# Designing a nanobody against an LprI family protein

The target is a lysozyme inhibitor of the LprI family from Enterobacteriaceae, or possibly one domain of it. Its site is a mostly helical surface mixing charged, polar and hydrophobic side chains.

Target sequence: MTSPPPDEEYRIADTKLNDIWKKLPFEKRKFLIPSQRKWIKKQAICNQDMQCLIDMTNKRIIELESENEK

Starting nanobody: QVQLQESGGGSVQAGGSLKLSCAASGRTLIGFSMGWFRQAPGQDREFVATIDIDGDTNYADSVKGRFTISRDNAKNTGYLQMNSLKPEDTAVYYCAALLGGEELSASEVDYWGQGTQVTVSS

Here is the predicted structure of the unmutated complex.
Amino acid sequence: MTSPPPDEEYRIADTKLNDIWKKLPFEKRKFLIPSQRKWIKKQAICNQDMQCLIDMTNKRIIELESENEK
Amino acid sequence: QVQLQESGGGSVQAGGSLKLSCAASGRTLIGFSMGWFRQAPGQDREFVATIDIDGDTNYADSVKGRFTISRDNAKNTGYLQMNSLKPEDTAVYYCAALLGGEELSASEVDYWGQGTQVTVSS
Repeated sequence: MTSPPPDEEYRIADTKLNDIWKKLPFEKRKFLIPSQRKWIKKQAICNQDMQCLIDMTNKRIIELESENEK
Repeated sequence: QVQLQESGGGSVQAGGSLKLSCAASGRTLIGFSMGWFRQAPGQDREFVATIDIDGDTNYADSVKGRFTISRDNAKNTGYLQMNSLKPEDTAVYYCAALLGGEELSASEVDYWGQGTQVTVSS
């Protein structure tokens, strides 16, 4: 049992997502604002389901990392 | 399921000071601009101050030189130091968080707090 508790795992993923967002060039962030708002609303459907939150956040990290490499 | 909770409001005499806090939970707000708006009875919600993700600040002309916005990302908390308060500053003060925009109209706010009353007596 070496993985962090689910709430800590979510906090780690959430912090990483926010760091990636902050580090995006301004023009890319501006372009992505509508999709980020849509993503935030979709993630709210998870409510308190920590695995849902973790999975959605990790997927979004990958999506944003792909945008940064363009 | 983001919550913004204001605190530090109250009553003070003109010339006095108050410091408002806005604690965020449910999500880290490092990637958001944070701001303060206020609303007096019968009036529209009015912009007061913002601090963006880079720490750059903007203030309404009516509060420049008297109010200071700041943030502590480690505590997921924003602050508004209000000095030299005037009766005209009496309002409910709302914390705000938003993904983007240097222009801060109420329509661009993504998360609102519940509000805290500030009353300045002459």

All structures and binding outcomes here are predictions from computed models, not measurements. Residues are numbered sequentially along each chain, without an antibody numbering scheme. Every swap is in the nanobody, and each mutant is built on and compared with the reference, the best design so far.

1. In CDR3, Asp110 forms a salt bridge with the target's Arg37. Is changing aspartate 110 to serine predicted to help binding? No, it is detrimental. The mutant has no reliable pose, probably because a neutral serine cannot replace the charge pairing.

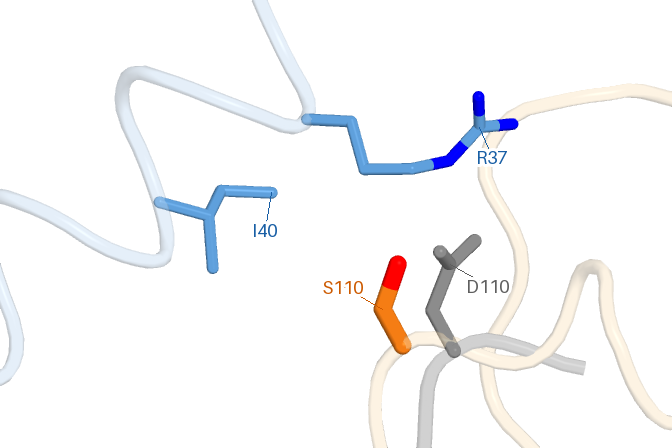
Aspartate 110 to serine near target Arg37 and Ile40, with the old side chain gray, the new one orange and target residues blue. Only one of the repeated predictions is pictured each time, with dashes for its possible hydrogen bonds; the text goes by what most predictions agree on, which may be fewer bonds.

2. Phe32 in CDR1 rests against the target's Ile40. True or false: with phenylalanine 32 to proline, predicted binding stays about the same? False; it is far worse, with no dependable placement. Proline removes the aromatic ring and may also distort the loop.

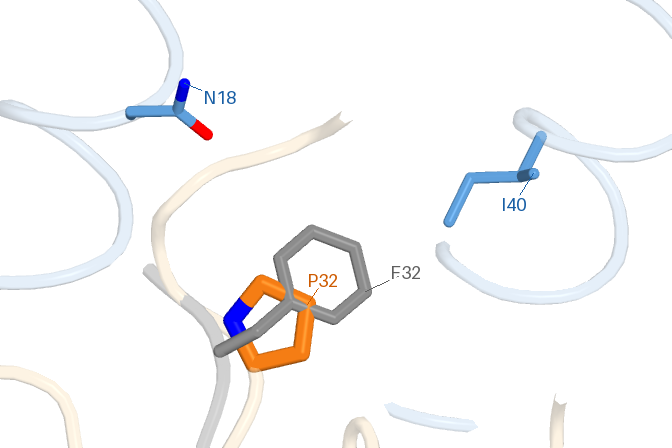
Phenylalanine 32 to proline, with target Asn18 and Ile40.

3. Tyr111 in CDR3 only grazes the target's Ile40. Does tyrosine 111 to isoleucine weaken predicted binding? Yes, it does. Isoleucine makes no steady contact, although the nanobody's Ile30 now leans on target Asn18. The ring may matter more than its light touch suggests.

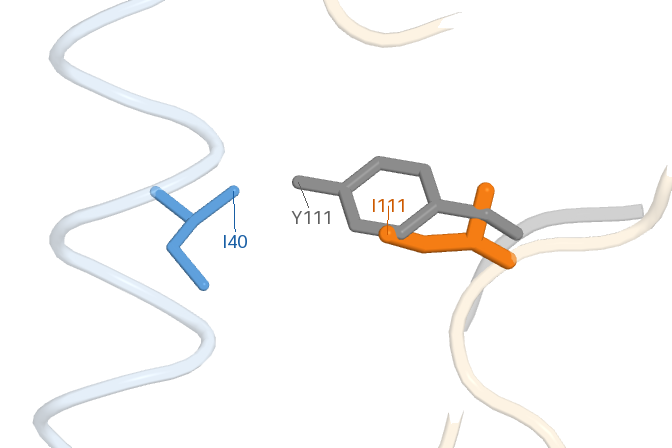
Tyrosine 111 to isoleucine, with target Ile40.

4. The backbone of Gly31 in CDR1 hydrogen-bonds to the target's Asn18 and Trp21. Can glycine 31 to leucine be expected to improve binding? No, it is harmful. No convincing pose emerges, suggesting that leucine is too bulky where the loop runs so close to the target.

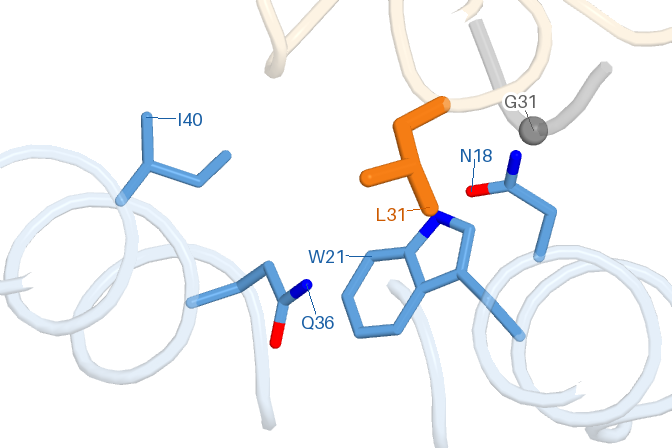
Glycine 31 to leucine, with target Asn18, Trp21, Gln36 and Ile40.

5. Leu99 in CDR3 nestles among the target's Trp21, Gln36, Arg37 and Ile40. Leucine 99 to alanine leaves predicted binding about equal: true or false? False; the mutant is worse and its placement uncertain. A methyl group is probably too small to fill this space.

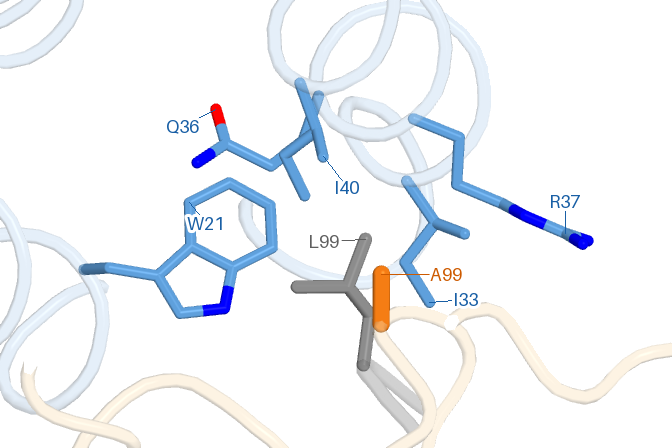
Leucine 99 to alanine, with target Trp21, Gln36, Arg37 and Ile40.

6. The nanobody's Tyr111 still just brushes target Ile40. Is the tyrosine 111 to serine mutant predicted to bind worse than the reference? Yes, far worse, and it lacks a trustworthy pose. Since isoleucine costs less, hydrophobic bulk seems useful here, with the ring best of the three.

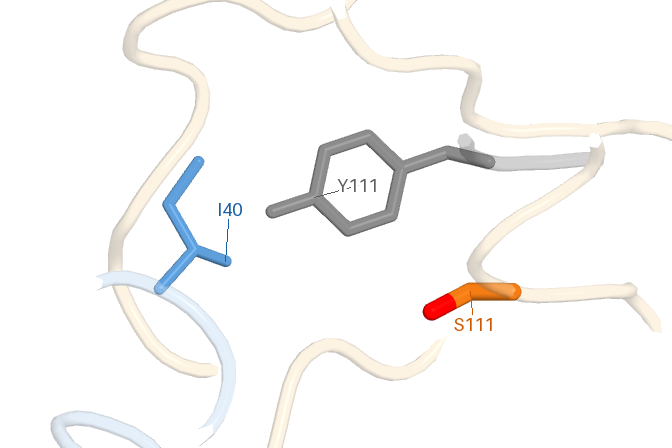
Tyrosine 111 to serine, with target Ile40.

7. Ile30 in CDR1 skims the target's Thr15, Asn18, Asp19 and Lys22, while Leu99 sits against target Trp21, Gln36, Arg37 and Ile40. Do isoleucine 30 to aspartate and leucine 99 to isoleucine together benefit predicted binding? Yes, and this mutant becomes the reference. Asp30 hydrogen-bonds to Asn18 and lies against Lys22, forming a salt bridge. Ile99 keeps all four partners, and the nanobody's Tyr111 settles onto Ile40, though its Arg27, Thr28 and Ile53 each lose a hydrogen bond. Aspartate plausibly suits these polar neighbors, but either swap could contribute.

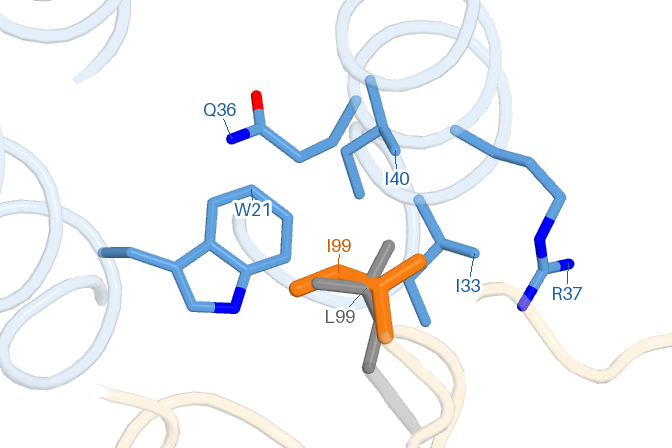
Leucine 99 to isoleucine, with target Trp21, Gln36, Arg37 and Ile40.

8. Gly31 now has a backbone hydrogen bond to the target's Trp21, and Gly100 in CDR3 lightly touches target Ile33 and Arg37. True or false: glycine 31 to serine with glycine 100 to alanine is predicted to match the reference? False; it binds worse. Ser31 hydrogen-bonds to Asn18 and presses against Asn18, Trp21 and Lys22, while Ala100 meets Ile33. The nanobody's Arg27 and Glu108 gain contacts too, so the contacts do not explain the decline.

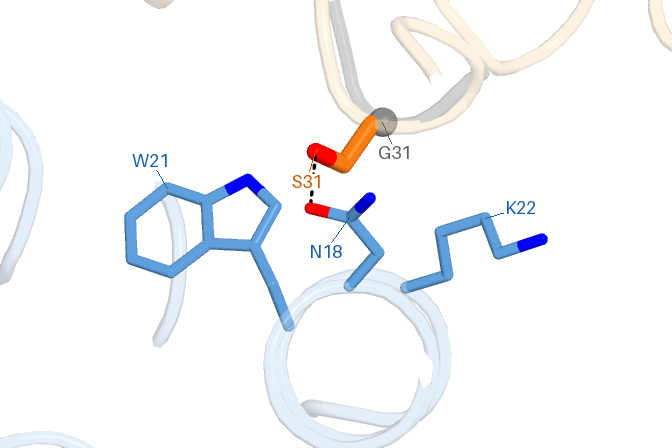
Glycine 31 to serine, with target Asn18, Trp21 and Lys22.

9. The nanobody's Phe32 and Tyr111 both lie against target Ile40. Is predicted binding poorer with phenylalanine 32 to alanine and tyrosine 111 to serine? Yes, much poorer, with no reliable pose. Removing both rings likely leaves Ile40 poorly covered, though the serine swap was already very damaging alone.

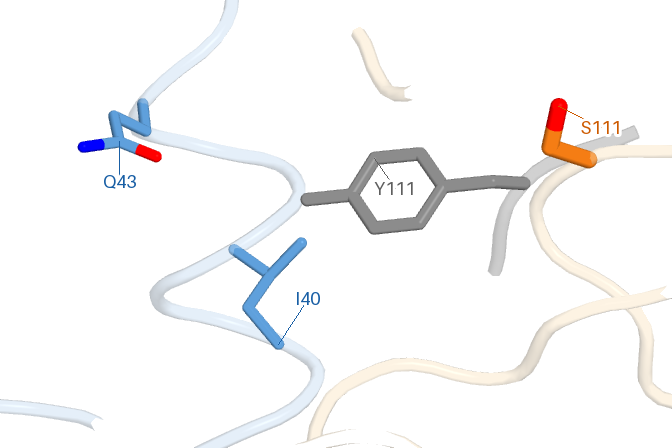
Tyrosine 111 to serine, with target Ile40 and Gln43.

10. Thr28 in CDR1 hydrogen-bonds through its backbone to the target's Asp14. Is threonine 28 to glycine favorable for predicted binding? Yes, and it is carried forward. The Gly28 backbone bonds to both Asp14 and Asn18, and the nanobody's Arg27 also reaches Asn18. Shedding the branched side chain may let the loop fit the helix better.

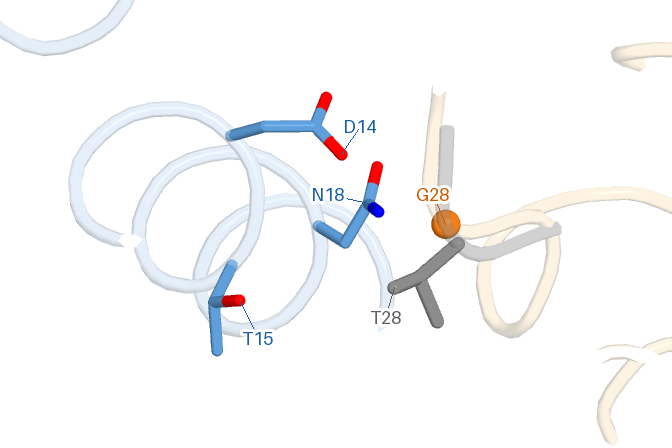
Threonine 28 to glycine, with target Asp14, Thr15 and Asn18.

11. The Gly28 backbone holds target Asp14 and Asn18, and Phe32 covers target Ile40. Glycine 28 to asparagine plus phenylalanine 32 to tryptophan makes little predicted difference: true or false? False; binding is far worse. Both positions keep their partners, but the nanobody's Arg27 and Asp30 lose side-chain hydrogen bonds to Asn18, with Asp30 bonding through its backbone instead. Either larger residue may nudge the loop.

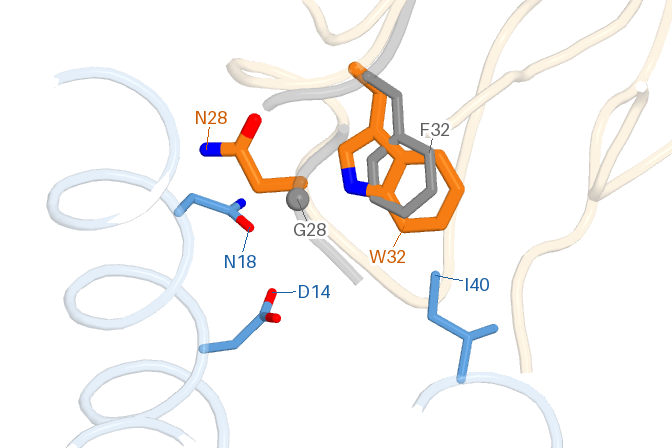
Glycine 28 to asparagine and phenylalanine 32 to tryptophan, with target Asp14, Asn18 and Ile40.

12. Gly31 bonds through its backbone to the target's Trp21, and Ile53 in CDR2 leans on target Lys22 and Arg29. Do glycine 31 to alanine and isoleucine 53 to phenylalanine worsen predicted binding? No, they improve it, and both join the reference. Ala31 trades the hydrogen bond for a fit against Asn18, Trp21 and Lys22. Phe53 keeps both partners, while Asp30 loses its packing against Lys22 but retains the salt bridge. A methyl may fill a small gap, and a ring may suit the long basic side chains, but their shares cannot be separated.

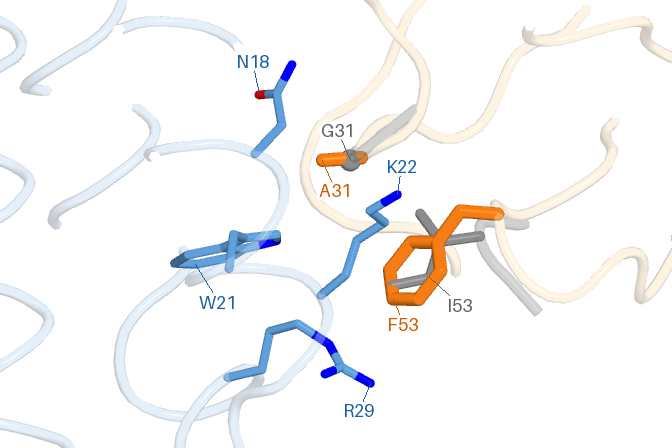
Glycine 31 to alanine and isoleucine 53 to phenylalanine, with target Asn18, Trp21, Lys22 and Arg29.

13. Ile99 is surrounded by the target's Trp21, Gln36, Arg37 and Ile40. Does isoleucine 99 to arginine help modeled binding? No, it is highly detrimental and leaves the pose in doubt. A long, positive side chain probably fits badly in a largely hydrophobic spot beside Arg37.

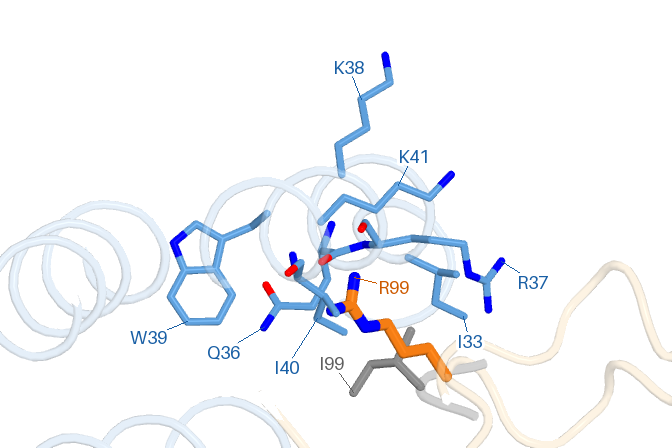
Isoleucine 99 to arginine, laid onto the earlier design's pose, with target Gln36, Arg37 and Ile40.

14. Gly28 binds target Asp14 and Asn18 by its backbone, and Ile99 contacts target Trp21, Gln36, Arg37 and Ile40. True or false: glycine 28 to serine with isoleucine 99 to leucine is predicted to equal the reference? False; it is worse. Both keep their partners, and Ser28 adds a hydrogen bond to Asn18. The nanobody's Arg27 stops packing against Asp14, while its Asp30 no longer crowds the like-charged target Asp19. These mixed changes give no clear cause.

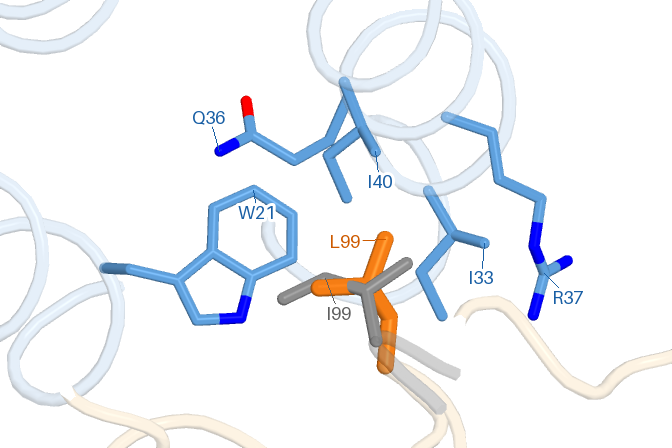
Isoleucine 99 to leucine, with target Trp21, Gln36, Arg37 and Ile40.

15. The reference still has Gly28, with its backbone bonds to target Asp14 and Asn18. Is glycine 28 to serine alone worse for predicted binding? No, the two are comparable, and glycine stays. The added hydrogen bond and the shifts at Arg27 and Asp30 recur. This points to Leu99 as the previous mutant's weakness, perhaps through a subtly poorer shape.

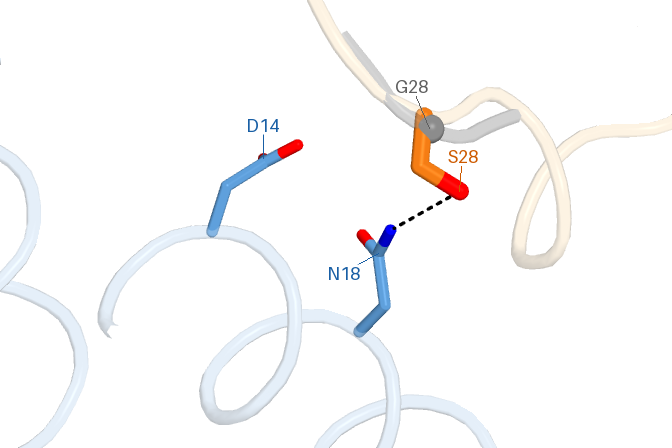
Glycine 28 to serine, with target Asp14 and Asn18.

16. Ala31 fits against the target's Asn18, Trp21 and Lys22, and Glu102 in CDR3 rests on target Phe26. Are alanine 31 to glycine and glutamate 102 to threonine predicted to be beneficial? No, they are very harmful. Gly31 hardly reaches its neighbors, Thr102 has no steady contact, and the nanobody's Phe32 slips off Ile40. Lost packing at either position could be responsible.

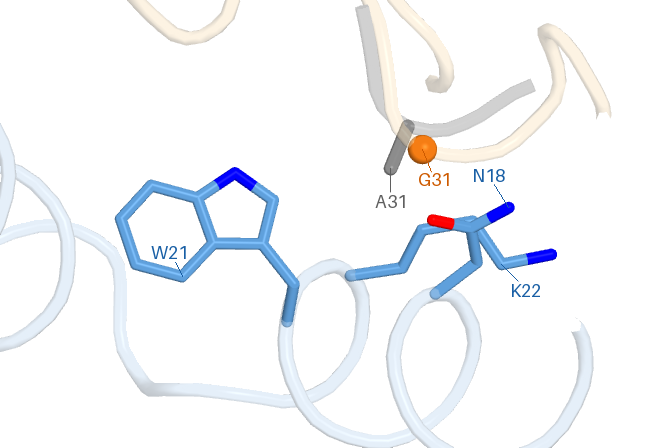
Alanine 31 to glycine, with target Asn18, Trp21 and Lys22.

17. Asp30 bonds to the target's Asn18 and pairs with Lys22 near Asp19, while Ile99 has its four usual partners. Aspartate 30 to glutamine with isoleucine 99 to leucine preserves predicted binding: true or false? False; it is far worse. Gln30 still bonds to Asn18 and avoids the repulsion from Asp19, but loses the salt bridge. Leu99 misses target Ile40, and Arg27 no longer packs against target Asp14. The lost charge probably adds to leucine's cost, though it is not tested alone.

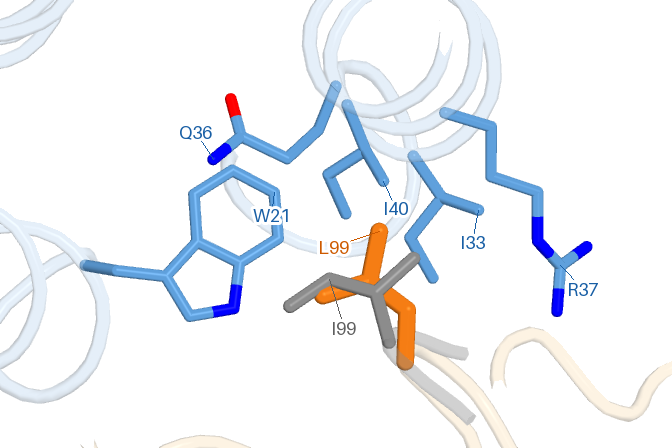
Isoleucine 99 to leucine, with target Trp21, Gln36, Arg37 and Ile40.

18. Arg27 in CDR1 forms a salt bridge with the target's Asp14 and a hydrogen bond to Asn18, while Phe53 lies on target Lys22 and Arg29. Do arginine 27 to tyrosine and phenylalanine 53 to tyrosine lower predicted binding? Yes, greatly, and no dependable pose remains. Losing the charge pair is a plausible cause, but the new hydroxyl at 53 may also matter.

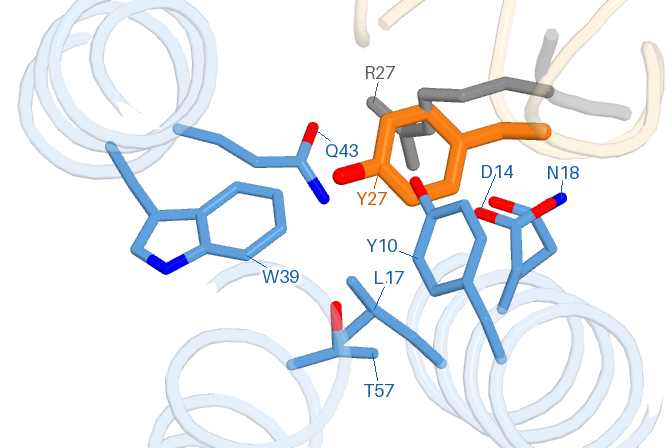
Arginine 27 to tyrosine, laid onto the earlier design's pose, with target Asp14, Asn18 and Gln43.

The best design is mutant 12, which differs from the start by Gly28, Asp30, Ala31, Phe53 and Ile99. It is predicted to bind far better than the starting nanobody, with a confidently modeled interface.

Final nanobody: QVQLQESGGGSVQAGGSLKLSCAASGRGLDAFSMGWFRQAPGQDREFVATIDFDGDTNYADSVKGRFTISRDNAKNTGYLQMNSLKPEDTAVYYCAALIGGEELSASEVDYWGQGTQVTVSS

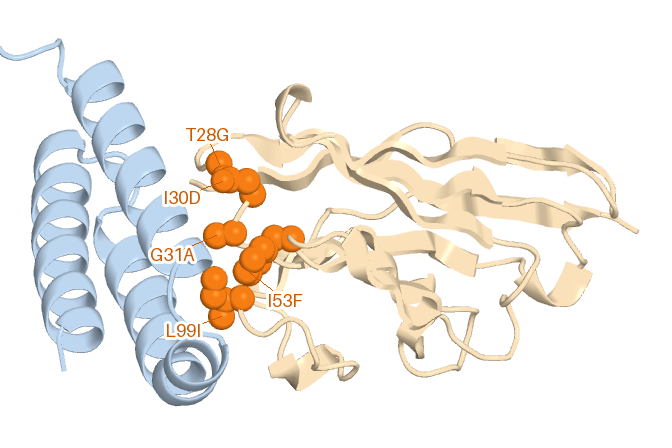
The final complex, with the target pale blue, the nanobody pale orange and side chains that differ from the start as orange spheres.

For this target, the predictions favor a hydrophobic center bordered by complementary charges. The nanobody's Ile99 fills the space beside target Trp21 and Ile40, and its Phe32 and Tyr111 rings cover Ile40. Nanobody Arg27 pairs with target Asp14, Asp30 with target Lys22, and Glu108 and Asp110 with target Arg37. Near target Asn18, small residues are preferred: glycine or serine at nanobody position 28 and probably alanine at 31. Nanobody Phe53 against target Lys22 and Arg29, and Glu102 against target Phe26, complete the interface, though neither is tested alone.

The predictions discourage a tiny or positive side chain at nanobody position 99, leucine at 31, proline at 32, and loss of the ring at 111 or the charge at 110. Extra contacts alone do not guarantee better predicted binding.